# Single substitutions in a nanobody directed at a BsuBI/PstI endonuclease domain

The target is a bacterial protein containing a BsuBI/PstI restriction endonuclease domain, and the sequence used here may represent just one domain of it.

Target sequence: MPDIVIYDSYKEWLFLIEVVTSHGPVSPKRVIELEDFTKECKAGKVYVTAFPDKTEFKKHVADIAWETEVWIAENPDHMIHFNGDRFIGPRN

Starting nanobody (VHH) sequence: EVQLVESGGGTVQPGGSLRLSCEVSGTGIRIRELGWDRQAPGKQRELVATIDSSGKKEYADSVKGRFAISRDKDKNTVYLEMNNLKPEDTAVYYCDVIWRYRSRPKWTFSWGQGTQVTVSS

Predicted complex (target, then binder):
């Protein structure tokens, strides 16, 4: 179960947020679990890993799933997208 | 998309110096922050230094006073000058960037393949 669930009724988006101090980041394995958790929901889904600061974020960069978001409390104005192709393969 | 190419790694004796470089290339991009992190075998990845678009620098406590980050304002190139190197600085050093296409508001994080730094007698 995600740490925080927020629904934006205007956009019809569901935010599923994992706070790294209580859970690991949204990894590829975690994405599978969240997809199953939300399989009955028709809203667009946004999976977010929340970190307190850049130092904690940098520890986990290799573990974060592509096509998910990162939010850093120390710099709250913008989320950082881990965007790639839906096919997860070698970089390049 | 962006490409990051690190260079300047190598083997050096304790007390020695190295200068790492990272060239960030991409068409129509804007850079918010450049940085270096490192990972030693069996250890967790850690922040080494960052420099943002305003020139603000941050360093890990373990490298303050020994390492200096800088950026070439005419190029998207970031440097890490490493002085008084110690065996505990042995690691793969990764360049990273927070960037976006000028045409899109979405910030993206990317990182390079890494360059090995080995400090041994």
């Amino acid at each position: 179960m995600p740490d925080i669930v927020i629904y934006d009724s205007y956009k019809e988006w569901l935010f599923l947020i994992e706070v790294v101090t209580s859970h690991g980041p949204v990894s590829p394995k975690r994405v599978i679990e969240l997809e199953d958790f939300t399989k009955e929901c028709k809203a667009g889904k946004v999976y977010v890993t929340a970190f307190p600061d850049k130092t904690e974020f940098k520890k986990h960069v290799a573990d974060i799933a592509w096509e998910t978001e990162v939010w850093i409390a120390e710099n709250p104005d913008h989320m950082i997208h881990f965007n790639g192709d839906r096919f997860i393969g070698p970089r390049n | 998309e962006v490409q990051l190419v690190e260079s300047g790694g190598g083997t050096v004796q304790p007390g020695g110096s190295l200068r790492l470089s990272c060239e960030v290339s991409g068409t129509g991009i804007r850079i918010r922050e450049l940085g270096w992190d490192r990972q030693a075998p069996g250890k967790q990845r850690e922040l080494v230094a960052t420099i943002d678009s305003s020139g603000k620098k941050e360093y890990a406590d373990s490298v303050k006073g020994r390492f200096a980050i800088s950026r070439d304002k005419d190029k998207n190139t970031v440097y890490l000058e490493m002085n008084n190197l110690k065996p505990e600085d042995t690691a793969v050093y990764y360049c990273d960037v927070i960037w976006r296409y000028r045409s899109r508001p979405k910030w993206t994080f990317s990182w390079g393949q890494g360059t090995q730094v080995t400090v041994s007698s």

The site on the target comprises a lysine-rich helical segment from Lys54 to Ala62, a short strand from Ile80 to Phe82, and the loops flanking that strand. The starting nanobody meets the helix with both framework and CDR residues, while part of CDR3 lies along the strand. Numbering is sequential along each chain and follows no antibody convention.

All structures and binding effects are computed rather than measured, and may be mistaken. Each step compares one substitution with the parent sequence, meaning the best design up to that point.

## 1. Ile98Thr

Ile98Thr, in CDR3, is predicted to be tolerated. The isoleucine only grazes target Ile80, and the smaller, more polar threonine makes no lasting contact, so little appears to be at stake. The parent sequence is kept.

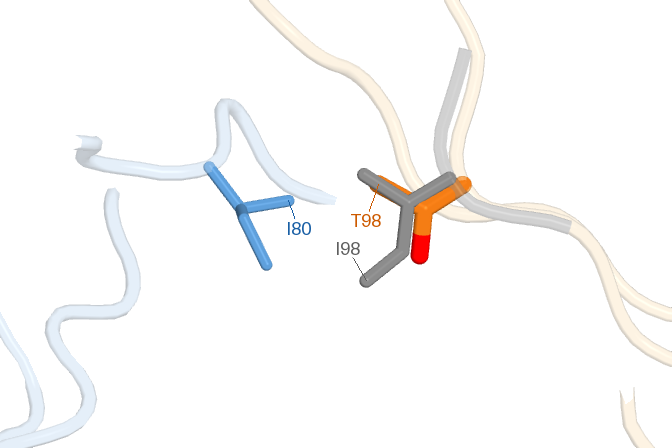
Ile98Thr beside target Ile80, with the old side chain in gray, the new one in orange and the target in blue. In every panel, a dashed line is a polar contact in that particular model; the description keeps to bonds found in a majority of the models.

## 2. Phe109Trp

Computed binding goes down with Phe109Trp in CDR3. The phenylalanine nestles among target Phe57, Lys58, Val61 and Phe82, where helix and strand form a largely hydrophobic surface. The tryptophan variant cannot be placed reliably on the target, so its contacts are unknown, but the double ring may be too bulky for this space. Phe109 stays.

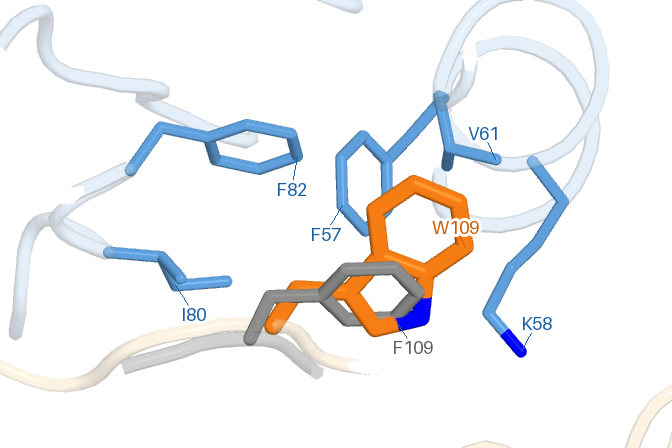
Phe109Trp overlaid on the parent's pose, with target Phe57, Lys58, Val61, Ile80 and Phe82.

## 3. Asp96Gly

Asp96Gly, at the base of CDR3, is predicted to be damaging. The aspartate forms a salt bridge with target Lys58, and without it the complex has no dependable modelled arrangement. Loss of the charge pair is a likely cause, although glycine could also loosen the backbone. The substitution is dropped.

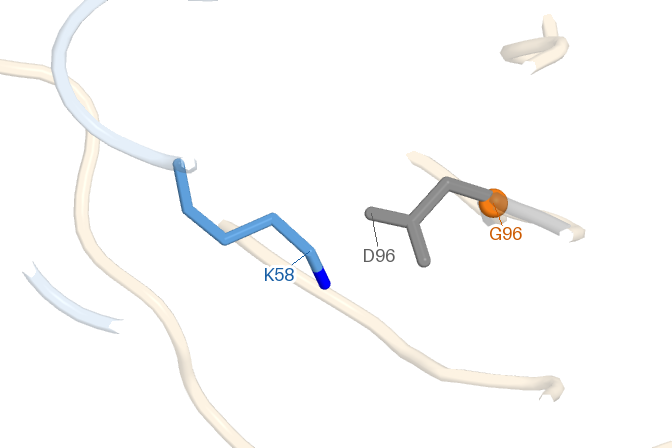
Asp96Gly overlaid on the parent's pose, with target Lys58.

## 4. Lys106Gln

With Lys106Gln in CDR3, the nanobody is predicted to bind better. The lysine rests against target His81. Glutamine preserves that contact, also lies against target Phe87, and hydrogen-bonds to the Phe87 backbone. A neutral amide is well suited to pairing with an exposed peptide group, which plausibly accounts for the gain. Gln106 enters the parent sequence.

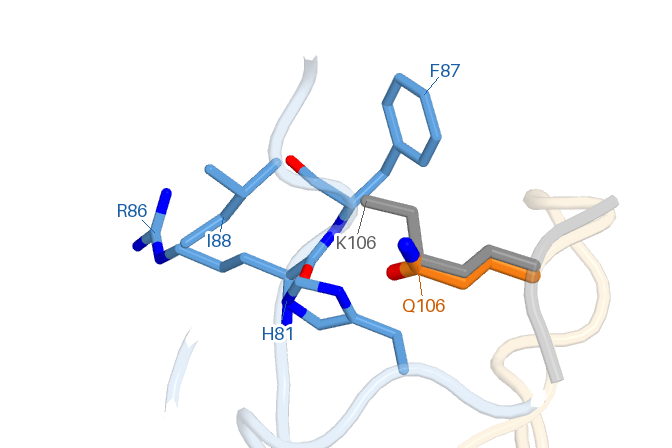
Lys106Gln with target His81, Arg86, Phe87 and Ile88.

## 5. Arg104Glu

The CDR3 charge reversal Arg104Glu leaves computed binding about level. Arginine's hydrogen bond to the backbone of target Asp85 gives way to a salt bridge between glutamate and target Arg86. Nanobody Tyr101 also gains contact with that arginine, and nanobody Thr108 and Phe109 engage target His81.

At the helix, however, nanobody Leu47 and Trp111 part from target Thr55 and Ala62, respectively. The gains and losses may cancel, and the parent sequence is unchanged.

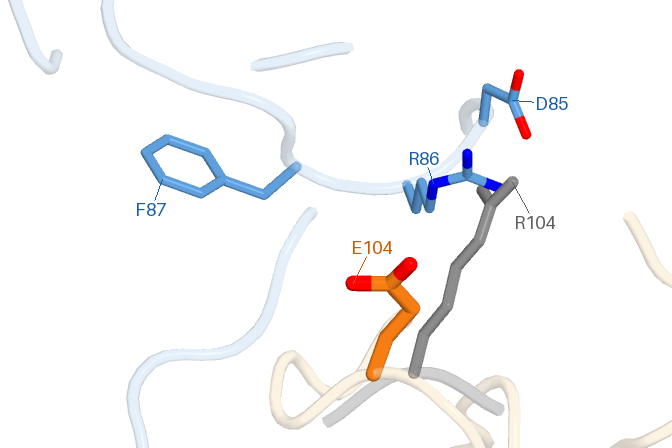
Arg104Glu with target Asp85, Arg86 and Phe87.

## 6. Phe109Tyr

Phe109Tyr underperforms in silico and is not adopted. Tyrosine touches the same target residues as phenylalanine, and its backbone hydrogen-bonds to those of target His81 and Asn83. Nanobody Gln106 adds a bond to the backbone of target Met79, while nanobody Leu47 and Trp111 again lose target Thr55 and Ala62. Those same losses carry no net penalty in step 5, so the contacts do not clearly explain the decline.

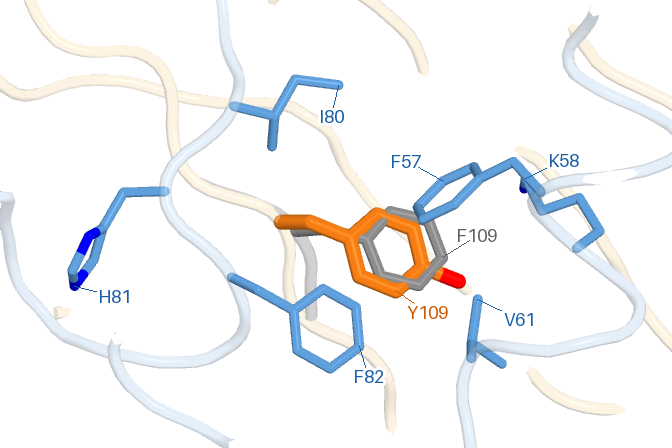
Phe109Tyr with target Phe57, Lys58, Val61, Ile80, His81 and Phe82.

## 7. Arg32Ile

Computed binding goes up with Arg32Ile in CDR1. The arginine only brushes target Asn75 and His78, and isoleucine has no persistent target contact. The gains appear in the nanobody's CDR3: Trp107 settles against target Ile80, Thr108 meets target His81, and Phe109 forms a main-chain hydrogen bond with that histidine.

The effect therefore seems indirect, with removal of a long, charged side chain perhaps letting CDR3 sit closer to the target strand. Ile32 is carried forward alongside Gln106.

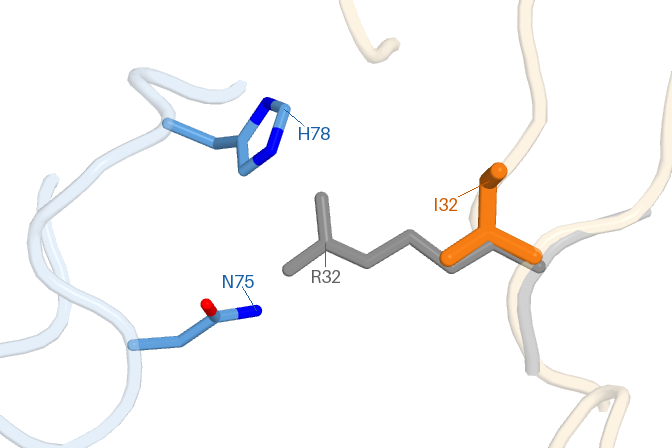
Arg32Ile with target Asn75 and His78.

## 8. Arg30Thr

Arg30Thr, also in CDR1, makes no appreciable difference to predicted binding. Neither residue engages the target consistently, and the result suggests that simply removing positive charge from CDR1 is not enough to help. Arg30 remains.

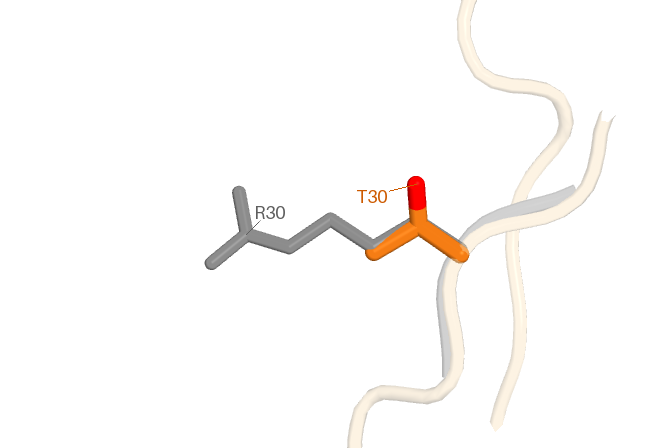
Arg30Thr, with no target residue near enough to be drawn.

## 9. Phe109Pro

Phe109Pro is predicted to be severely damaging. In the parent sequence, Phe109 lies against target Phe57, Lys58, Val61 and Phe82 while its backbone pairs with target His81 and Asn83. The variant yields no trustworthy placement. Proline lacks both the aromatic ring and a backbone NH, and fits poorly in strands, so it probably disrupts packing and backbone pairing together. It is discarded.

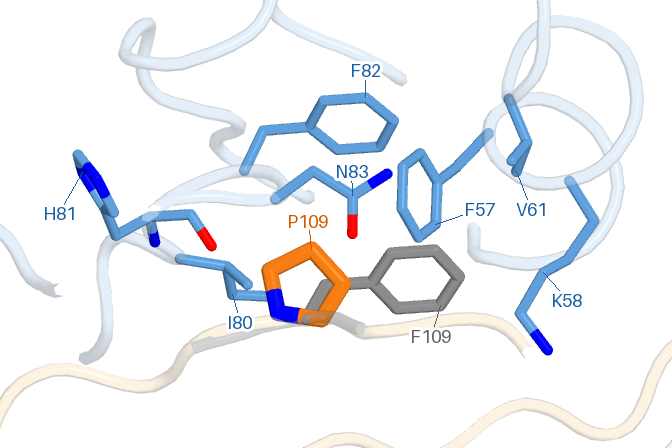
Phe109Pro overlaid on the parent's pose, with target Phe57, Lys58, Val61 and Ile80 through Asn83.

## 10. Phe109Tyr

On the parent sequence that now carries Ile32, Phe109Tyr is predicted to be tolerated. Tyrosine retains the backbone pairing and the contacts with target Phe57, Val61 and Phe82, but loses target Lys58. Nanobody Gln106 loses its bond to target Phe87, while nanobody Glu1 and Arg104 are no longer near the like charges of target Asp85 and Arg86.

Reduced repulsion may offset the lost contacts. Taken with step 6, the cost of the added hydroxyl appears to depend on the surrounding sequence, and it brings no benefit in either case. Phe109 is retained.

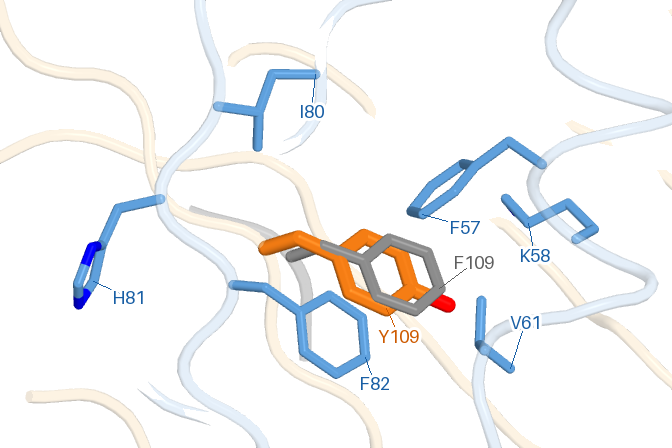
Phe109Tyr among target Phe57, Lys58, Val61, Ile80, His81 and Phe82.

## 11. Asp96Tyr

The Asp96Tyr variant is predicted to bind worse. Tyrosine leans against target Lys58 but, being neutral, cannot replace the salt bridge. Nanobody Leu47 and Thr50 also lose their respective packing and hydrogen bond with target Lys54. Nanobody Arg104 is no longer near target Arg86, but that relief apparently fails to compensate for the losses at the helix. The parent sequence keeps Asp96.

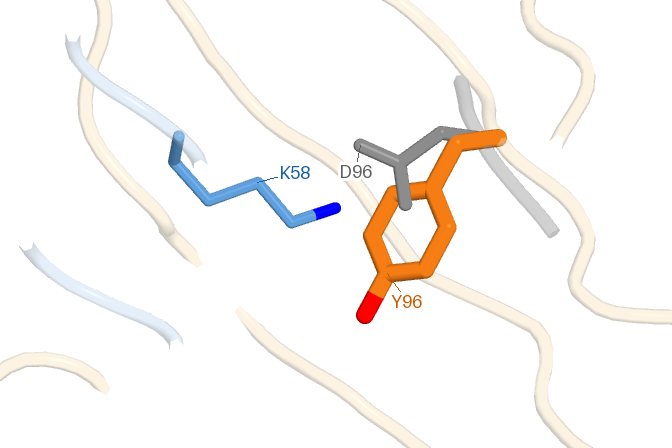
Asp96Tyr beside target Lys58.

## 12. Arg104Glu

Arg104Glu, now made in the presence of Ile32, outperforms the parent sequence in silico. Here the arginine lies directly against target Arg86, placing positive charges together. Glutamate keeps the contact and turns it into a salt bridge. Nanobody Glu1 and Trp99 gain contact with target Asp85, including a backbone hydrogen bond for Glu1, although nanobody Gln106 loses its bond to target Phe87.

In step 5 this substitution sacrifices a hydrogen bond made by the arginine, along with helix contacts, whereas here it removes a likely repulsion. That difference may explain the contrasting outcomes. Glu104 joins the parent sequence.

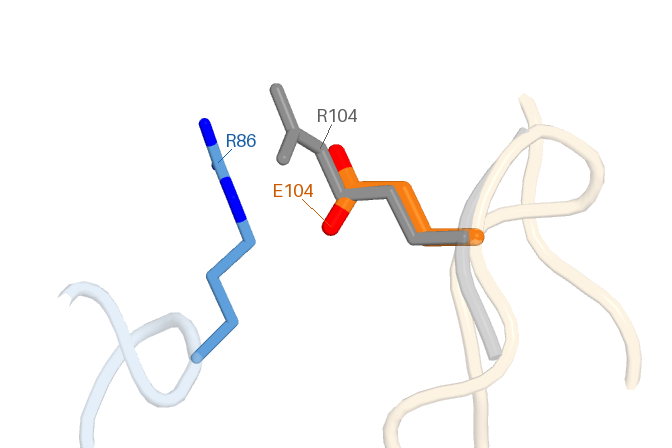
Arg104Glu beside target Arg86.

## 13. Arg30Thr

Repeating Arg30Thr on the updated parent sequence leaves computed binding essentially unchanged. As before, neither arginine nor threonine has a stable partner on the target, and the substitution is not taken up.

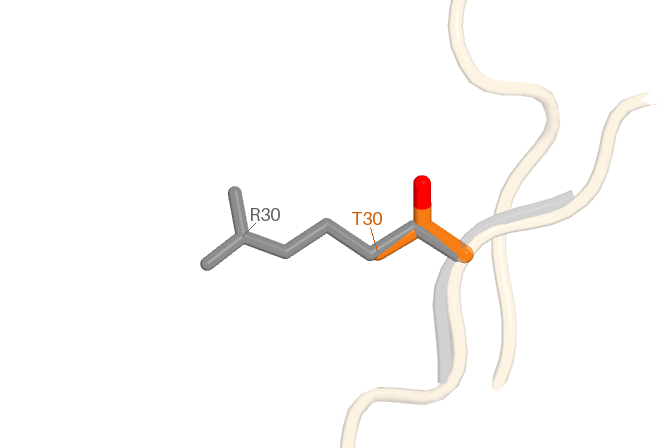
Arg30Thr, with no target residue within drawing range.

## 14. Lys57Thr

Lys57Thr, in CDR2, is predicted to be neutral. Although its nanobody neighbor Glu58 pairs with target Lys54, neither lysine nor threonine at this position makes sustained contact with the target. The parent sequence stands.

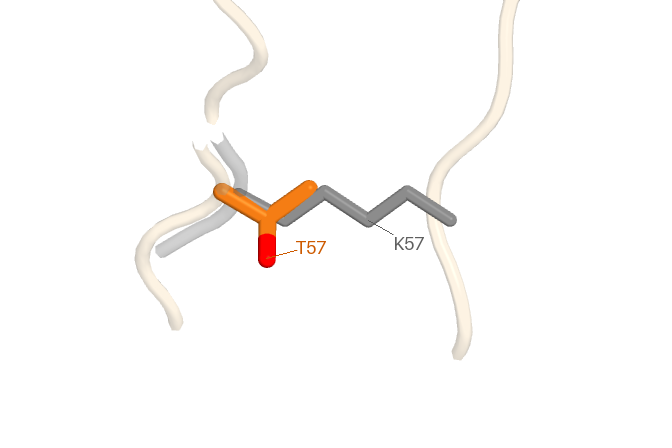
Lys57Thr, with no target residue close enough to show.

## 15. Ser103Thr

The CDR3 variant Ser103Thr performs on a par with the parent sequence in silico. Both side chains stay clear of steady target contact, so the extra methyl group presumably has nothing to engage. Ser103 is kept.

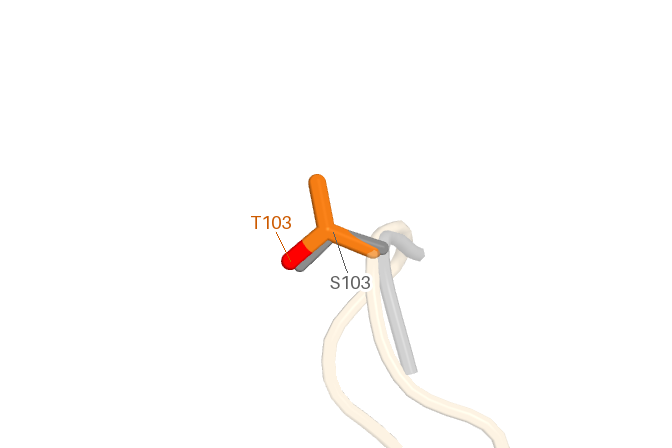
Ser103Thr, with no target residue near enough to appear.

## 16. Asp96Tyr

Computed binding goes down sharply when Asp96Tyr is made on the parent sequence carrying Glu104. The salt bridge to target Lys58 is again reduced to simple packing. Target Lys54 loses both its hydrogen bond with nanobody Thr50 and its salt bridge with nanobody Glu58, and nanobody Arg45 separates from target Lys59.

Since both glycine and tyrosine are unfavorable here, the missing carboxylate is the likeliest shared cause, with tyrosine's bulk possibly adding disruption along the helix. The substitution is rejected.

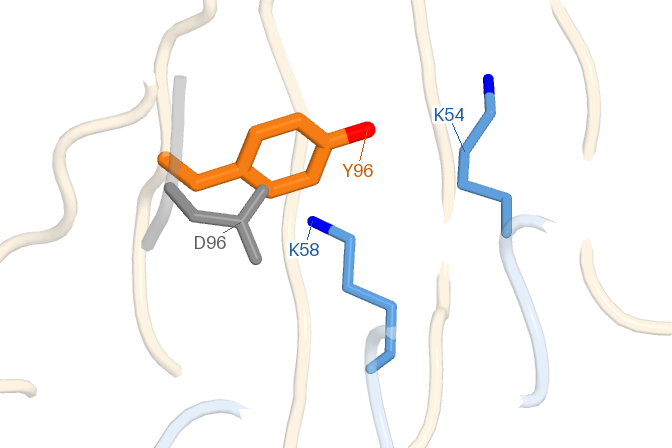
Asp96Tyr with target Lys54 and Lys58.

## 17. Thr108Trp

With Thr108Trp in CDR3, the nanobody is predicted to bind far worse. Threonine sits against target His81 and hydrogen-bonds to the backbone of target Asp85. Tryptophan spreads across target His81, Asp85 and Arg86 but forfeits that bond, and nanobody Glu1 loses its contacts with Asp85. Broader contact seems a poor exchange for a small, well-placed hydroxyl, and the large ring may crowd the target loop. Thr108 stays.

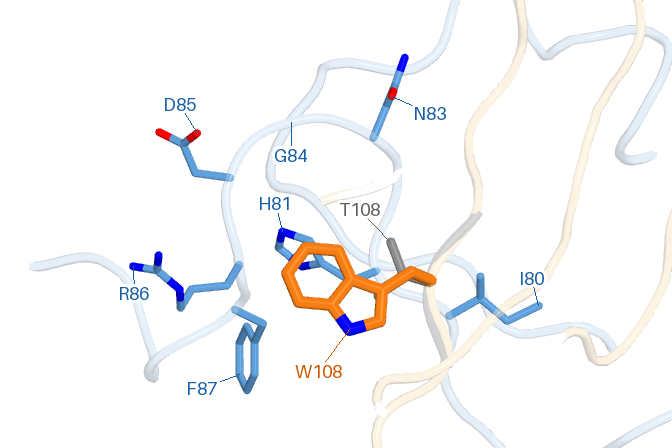
Thr108Trp with target Ile80, His81 and Asn83 through Phe87.

## Final design and preferences of the site

The best design combines Arg32Ile, Arg104Glu and Lys106Gln. It is predicted to bind far better than the starting nanobody, and its interface is modelled with moderate confidence.

Final sequence: EVQLVESGGGTVQPGGSLRLSCEVSGTGIRIIELGWDRQAPGKQRELVATIDSSGKKEYADSVKGRFAISRDKDKNTVYLEMNNLKPEDTAVYYCDVIWRYRSEPQWTFSWGQGTQVTVSS

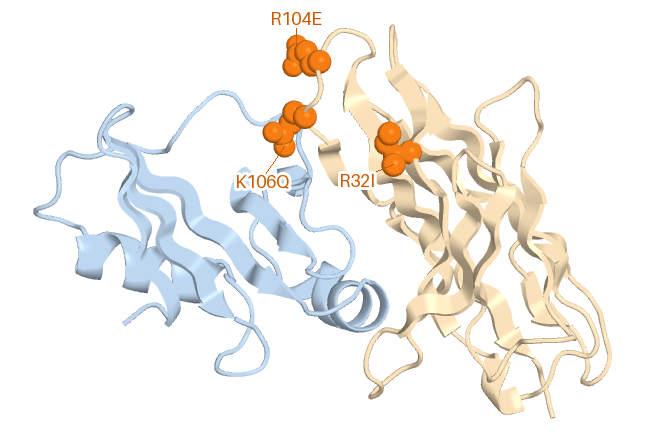
The final complex, with the target in pale blue, the nanobody in pale orange and the side chains that differ from the start as orange spheres.

At the target helix, the predictions favor acidic partners for the lysines. Nanobody Glu33 and Glu58 pair with target Lys54, supported by nanobody Thr50, while nanobody Asp37 and Asp96 pair with target Lys58. Framework residues Gln44, Arg45, Leu47 and Trp111 provide the surrounding packing. Of these positions only 96 is tested directly, and it favors aspartate over glycine or tyrosine.

Along the target strand, the predictions favor backbone pairing through nanobody Trp107 and Phe109, with a small hydrogen-bonding threonine between them. Phenylalanine is the most consistent fit at position 109, where tyrosine is at best tolerated.

At the target loop containing Asp85 and Arg86, nanobody Trp99 and Tyr101 supply aromatic contacts, and glutamate is favored at position 104 once Ile32 is present. Ile32 itself appears to help indirectly. Glutamine is favored over lysine at position 106 when introduced, although its hydrogen bond does not persist in the final model.

The predictions argue against removing the acid at nanobody position 96, placing tryptophan at 108 or 109, or interrupting the paired backbone with proline at 109. The threonine substitutions at positions 30, 57, 98 and 103, which have little or no target contact, offer no computed advantage.